The target was the chaperone NapD from Alphaproteobacteria, or possibly one domain of it. The site lay almost entirely on its β-strands, against which an 82-residue minibinder set strands of its own.

Target sequence: MARELHISSLVVHARPEAADAIRPAMARLPGIEIHGEANGKFVLTLETESEQTIVDHLNTISLLDGVLAATLVFHHVEELTEAE

Starting binder sequence: RRRYRFEIVDLDRAVESEDDARDASAELLAEYGVTRADLERNAEIRPEPGGVLILIYTLPNGDPVAVFVDGREVIIEILERQ

The two are predicted to dock like this:
């Protein structure tokens, strides 16, 4: 049975003074990488096999103190090939 | 399979408008065969809070690209085939 890889790009806009607190909180979320940051704006990627993880991480990030918006920019799905 | 590739660029002047973002993107994406006219016709620009502009386009080879512009800082994100 084929499994899916979800490859997503996210943008997070936060108050600049909150950046130092939210950066590690986001970086430790499974599948998240931070690729760019300026003045409280973050460009992230999320790779996961579960679409629900995208929803869960967006919700978690949106609830971090100082986050004003978390937005999905790209969402691409690829099929993982398993030996069978 | 696809992977995101990122380039980070500092501009000489701050981007303050959608036209500035198109101009900067055209210069930065020229190596991919993208023209200013193509961006004008076919790129979507999404303003975000805090003065960030996101230009969204599909390169001639079919790869999606986003150009994130925050003043003088630009991040180019391309979802490339491996």
């Amino acid at each position: 049975m084929a499994r899916e890889l979800h490859i997503s790009s996210l943008v997070v806009h936060a108050r600049p003074e909150a950046a130092d607190a939210i950066r590690p909180a986001m970086a430790r979320l499974p599948g998240i990488e931070i690729h760019g940051e300026a003045n409280g704006k973050f460009v992230l990627t999320l790779e996961t096999e579960s679409e629900q993880t995208i929803v869960d991480h967006l919700n978690t990030i949106s609830l971090l103190d100082g986050v004003l918006a978390a937005t999905l920019v790209f969402h691409h799905v690829e099929e993982l090939t398993e030996a069978e | 399979r696809r992977r995101y590739r990122f380039e980070i660029v500092d501009l000489d002047r701050a981007v303050e408008s959608e036209d500035d973002a198109r101009d900067a993107s055209a210069e930065l994406l020229a190596e991919y065969g993208v023209t200013r006219a193509d961006l004008e016709r076919n790129a979507e620009i999404r303003p975000e809070p805090g003065g960030v502009l996101i230009l969204i386009y599909t390169l001639p080879n079919g790869d999606p690209v986003a150009v994130f512009v925050d003043g003088r800082e630009v991040i180019i994100e391309i979802l490339e085939r491996q």

All structures and binding effects described here were computed, not measured in a laboratory. Mutations were made in the binder, and each mutant was built on and compared with the current lead, initially the starting design.

## Mutant 1: position 77

E to I at position 77 greatly improved predicted binding. The glutamate had hydrogen-bonded to target S9, whereas isoleucine packed against target S9, V43, V73 and F74, a largely nonpolar patch that probably suited it better than a charge. The binder also shifted, gaining a salt bridge from its E73 to target K41, while its I56 and P64 left target F74. This mutant became the current lead.

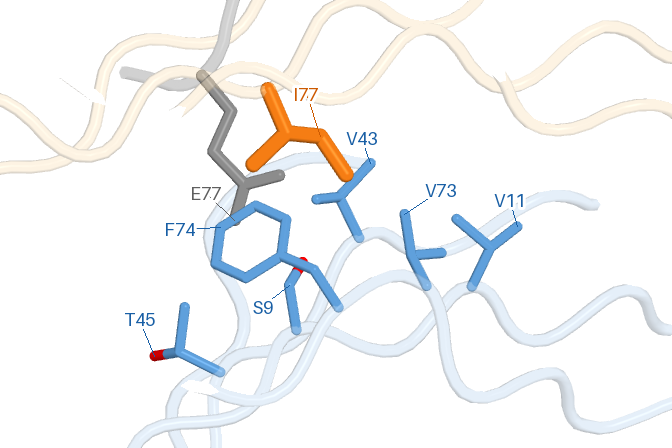
E to I at position 77, with the old side chain gray, the new one orange, and target residues including S9, V43, V73 and F74 blue. Throughout, dashed lines are the polar contacts of just the one model drawn; a bond that most other predictions lack is treated as absent in the text.

## Mutant 2: positions 8 and 46

For I to V at position 8 with R to G at position 46, the model expected binding to fall sharply. Binder I8 had rested on target A38, and binder R46 had hydrogen-bonded to the backbone of target L72 and V73. The mutant could not be placed reliably on the target, and neither mutation could be blamed alone.

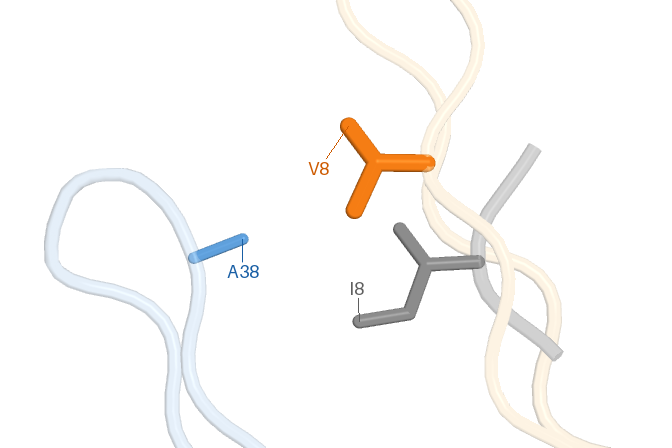
I to V at position 8, beside target A38.

## Mutant 3: position 54

Checked in silico, I to N at position 54 made little difference. Asparagine kept the contact with target V73 and added a hydrogen bond to its backbone, while binder R46 lost its own bond there. The two changes may have cancelled out, and the mutation was not kept.

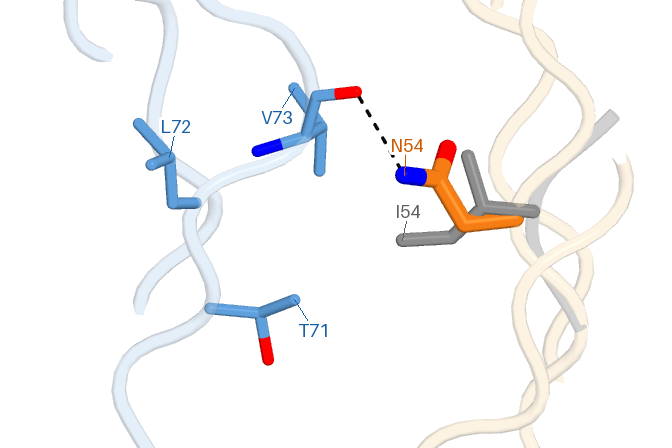
I to N at position 54, with target T71, L72 and V73.

## Mutant 4: position 70

D to Q at position 70 was evaluated for its effect on binding, and the prediction was neutral. A hydrogen bond replaced the salt bridge to target K41 and packing was preserved, suggesting that an uncharged polar partner sufficed here. The current lead retained aspartate.

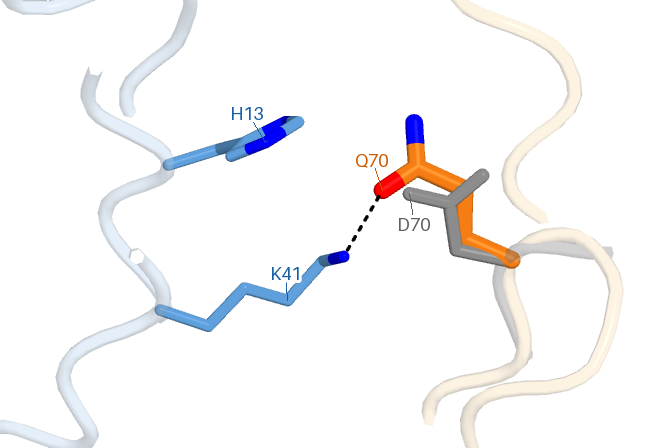
D to Q at position 70, with target H13 and K41.

## Mutant 5: position 77

According to the structural model, I to L at position 77 greatly decreased binding. Leucine still reached target V43 and F74 but no longer S9 or V73, and binder I75 lost touch with target V11. Since the two side chains are isomers, the patch appeared sensitive to shape as well as hydrophobicity.

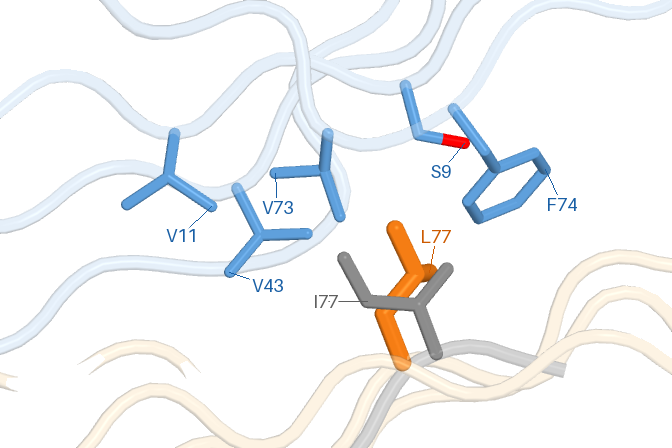
I to L at position 77, among target S9, V11, V43, V73 and F74.

## Mutant 6: position 68

F to S at position 68 greatly reduced predicted binding. The phenyl ring had covered target V11, K41 and T71, whereas serine only grazed V11. Binder I54 and I75 also lost nonpolar contacts, so the ring may have supported the packing around it.

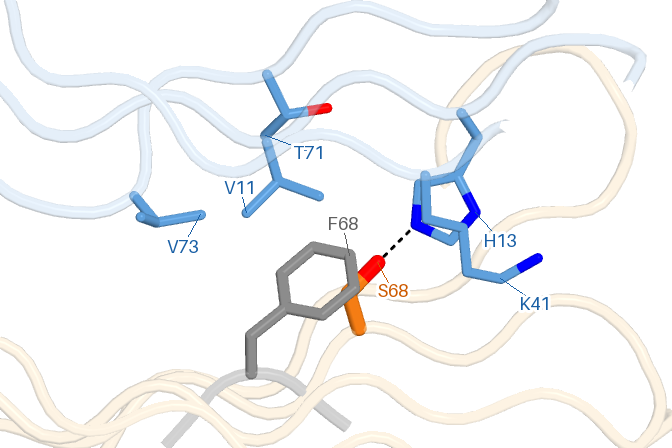
F to S at position 68, with target V11, K41 and T71 among the residues shown.

## Mutant 7: positions 54 and 77

With I to L at position 54 and I to V at position 77, binding was expected to drop steeply. Both isoleucines had touched target V73, and the one at 77 also target S9, V43 and F74, but neither replacement held a consistent contact. Valine may have been too short for the patch, although its effect was not isolated.

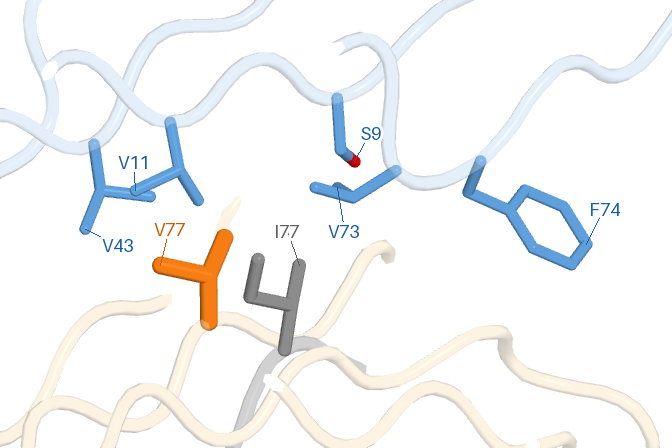
I to V at position 77, facing target S9, V11, V43, V73 and F74.

## Mutant 8: positions 6 and 81

In silico, F to S at position 6 with R to S at position 81 looked like a major downgrade. Binder F6 had lain against target H35, V43 and T45, and serine merely brushed the first two. Position 81 lost its hydrogen bond to target H76. Either loss could have contributed.

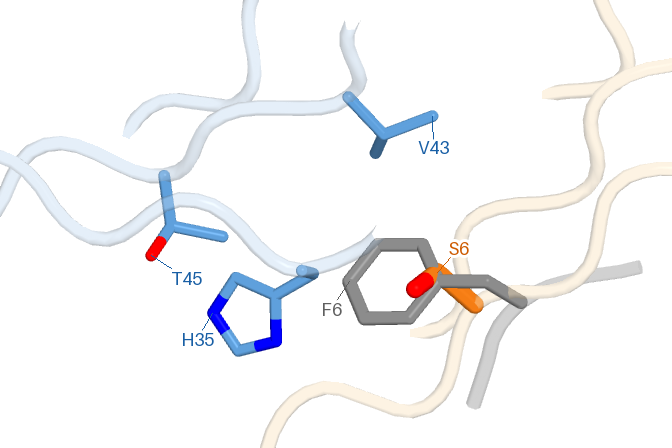
F to S at position 6, with target H35, V43 and T45.

## Mutant 9: position 68

For F to Y at position 68, the computed effect on binding was favorable. Tyrosine stayed on target V11 and K41 but gave up T71, and its hydroxyl made no evident hydrogen bond to the target, so its own contacts did not explain the gain. Elsewhere, binder Y4 gained a hydrogen bond to the backbone of target I7 and packing on target S9, and binder I56 returned to target F74. This mutant became the current lead.

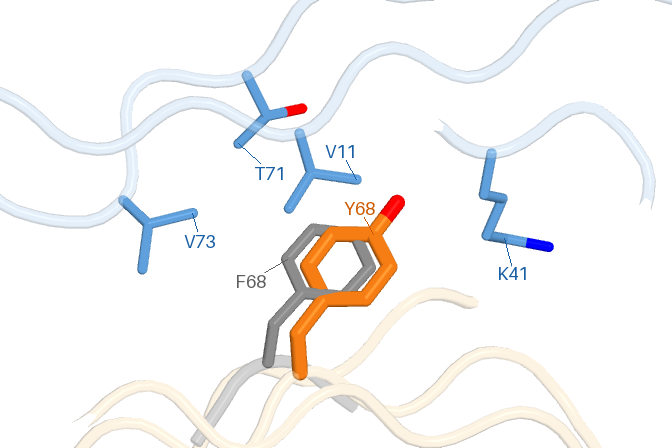
F to Y at position 68, with target V11, K41, T71 and V73.

## Mutant 10: position 73

According to the model, E to Q at position 73 left binding essentially unaffected. Glutamate had formed a hydrogen bond to target N39 and a salt bridge to target K41; glutamine touched the former and hydrogen-bonded to the latter. As at position 70, a neutral amide seemed adequate, but it was not carried forward.

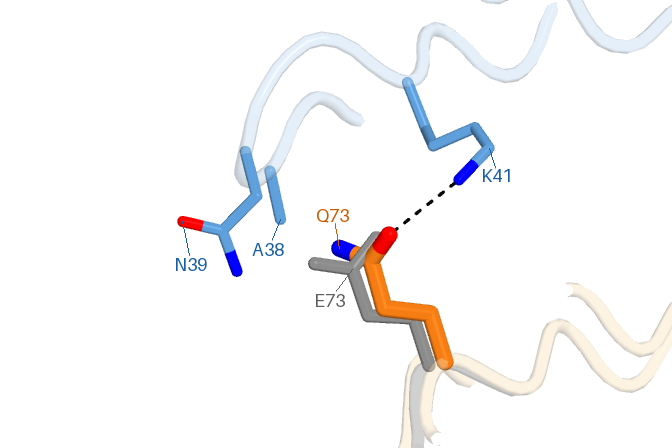
E to Q at position 73, near target A38, N39 and K41.

## Mutant 11: position 75

I to L at position 75 reduced predicted binding. Isoleucine had spanned target V11 and V43, while leucine reached only V11. Branching close to the backbone probably fitted this surface better.

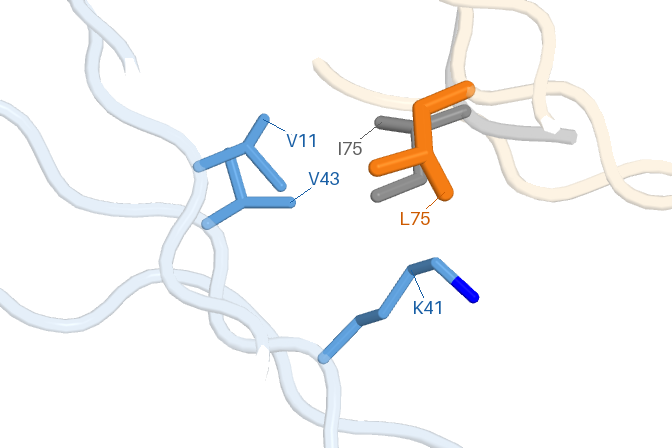
I to L at position 75, with target V11, K41 and V43.

## Mutant 12: positions 1 and 68

For R to Y at position 1 with Y to D at position 68, the model expected a large fall in binding. Position 1 lost its contact with target E78, and position 68 traded packing on target V11 and K41 for a hydrogen bond to target H13. Removal of the ring was a plausible cause, given the earlier serine result, but the two mutations were not separated.

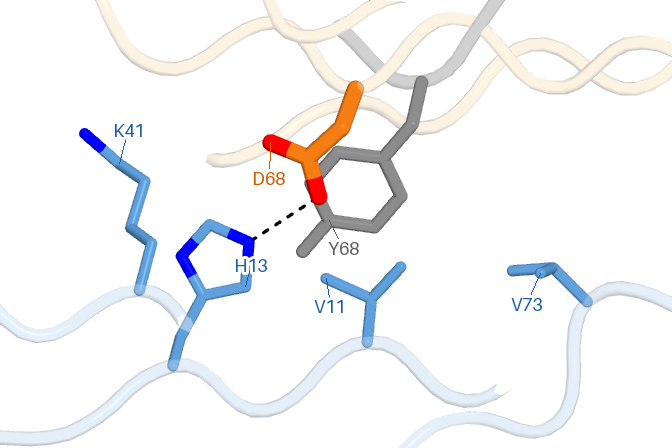
Y to D at position 68, with target V11, H13, K41 and V73.

## Mutant 13: positions 1 and 8

Checked in silico, R to S at position 1 with I to F at position 8 looked like an upgrade. Serine kept only a trace of the arginine's contact with target E78. Phenylalanine retained the isoleucine's contacts with target G36 and A38 and extended to E37 and V43. The small glycine and alanine may have left room for a ring, although the gain belonged to the pair of mutations. Both passed into the current lead.

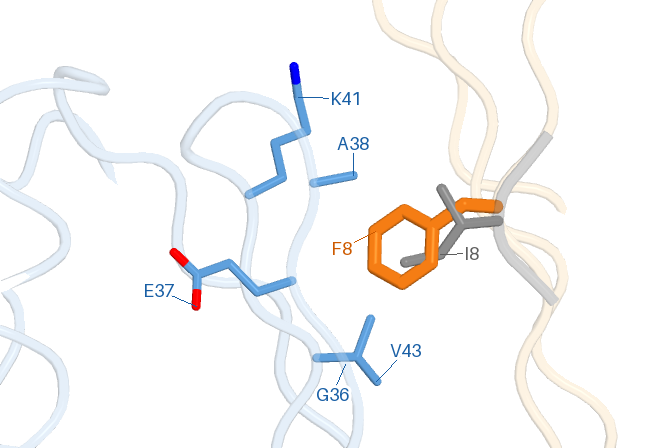
I to F at position 8, with target G36, E37, A38, K41 and V43.

## Mutant 14: positions 54 and 73

I to S at position 54 and E to D at position 73 were evaluated together, and the prediction was unfavorable. Position 54 made only marginal contact before and after, while aspartate kept the salt bridge to target K41 and added a hydrogen bond to target N39. These contacts did not account for the decline. Farther away, binder R2 lost its backbone hydrogen bond to target E78 and binder Y4 its packing on target S8 and S9, though both gained other contacts.

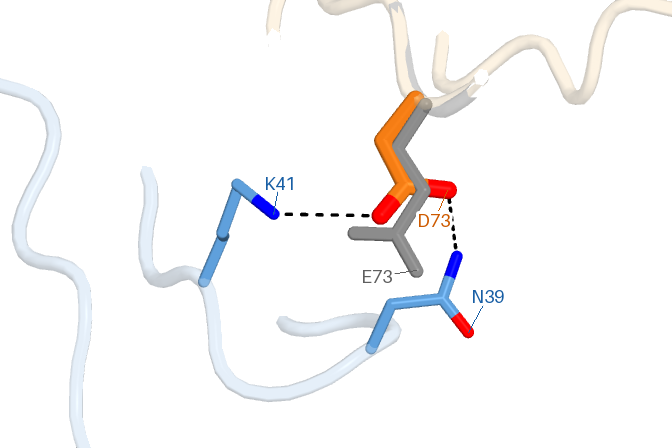
E to D at position 73, beside target N39 and K41.

## Mutant 15: position 79

According to the structural model, L to F at position 79 decreased binding. Both side chains sat against target H76, but the backbone hydrogen bond between binder R2 and target E78 disappeared. The bulkier ring may have disturbed that end of the interface.

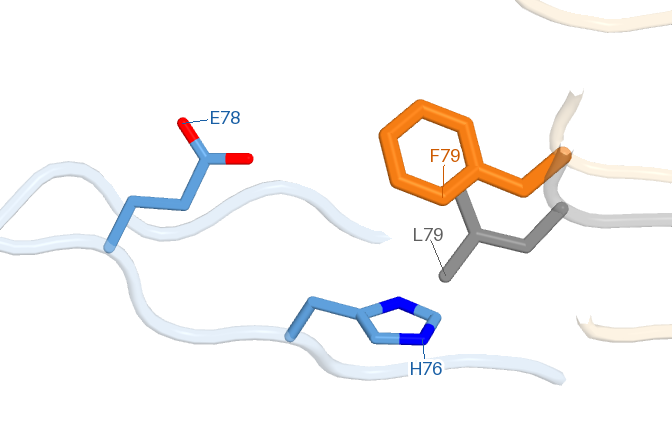
L to F at position 79, with target H76 and E78.

## Mutant 16: position 46

R to I at position 46 lowered predicted binding. Arginine had donated hydrogen bonds to the backbone of target L72 and V73, which an isoleucine side chain cannot do, and the replacement found no lasting contact. That loss probably contributed, as may the separation of binder I56 from target F74.

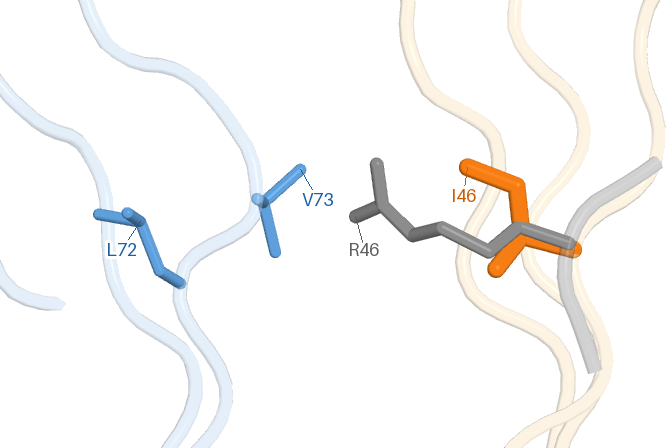
R to I at position 46, with target L72 and V73.

## Final design

Mutant 13 was the best design, with predicted binding far better than that of the start. It carried R to S at position 1, I to F at position 8, F to Y at position 68 and E to I at position 77.

Final binder sequence: SRRYRFEFVDLDRAVESEDDARDASAELLAEYGVTRADLERNAEIRPEPGGVLILIYTLPNGDPVAVYVDGREVIIIILERQ

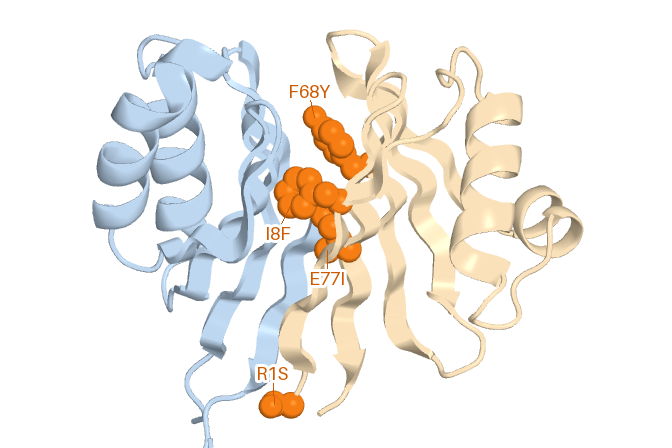
The final complex, with the target pale blue, the binder pale orange and the side chains that differ from the start as orange spheres.

## What the predictions favored

The predictions favored closely fitted nonpolar side chains over target V11, V43, V73 and F74. In the binder, that meant isoleucine at 75 and 77 and an aromatic ring at 68, preferably tyrosine. Phenylalanines at 6 and 8 covered the target strand from H35 to A38, although the evidence for each came from double mutants. Around this core, the model preferred arginine at 46 to bond with the target backbone and leucine at 79 against target H76. Binder positions 70 and 73 supplied polar partners for target K41, and either accepted glutamine while the other remained acidic.

The choices to avoid, by these predictions, were glutamate at 77, leucine at 75 or 77, a small polar residue at 68, phenylalanine at 79 and isoleucine at 46.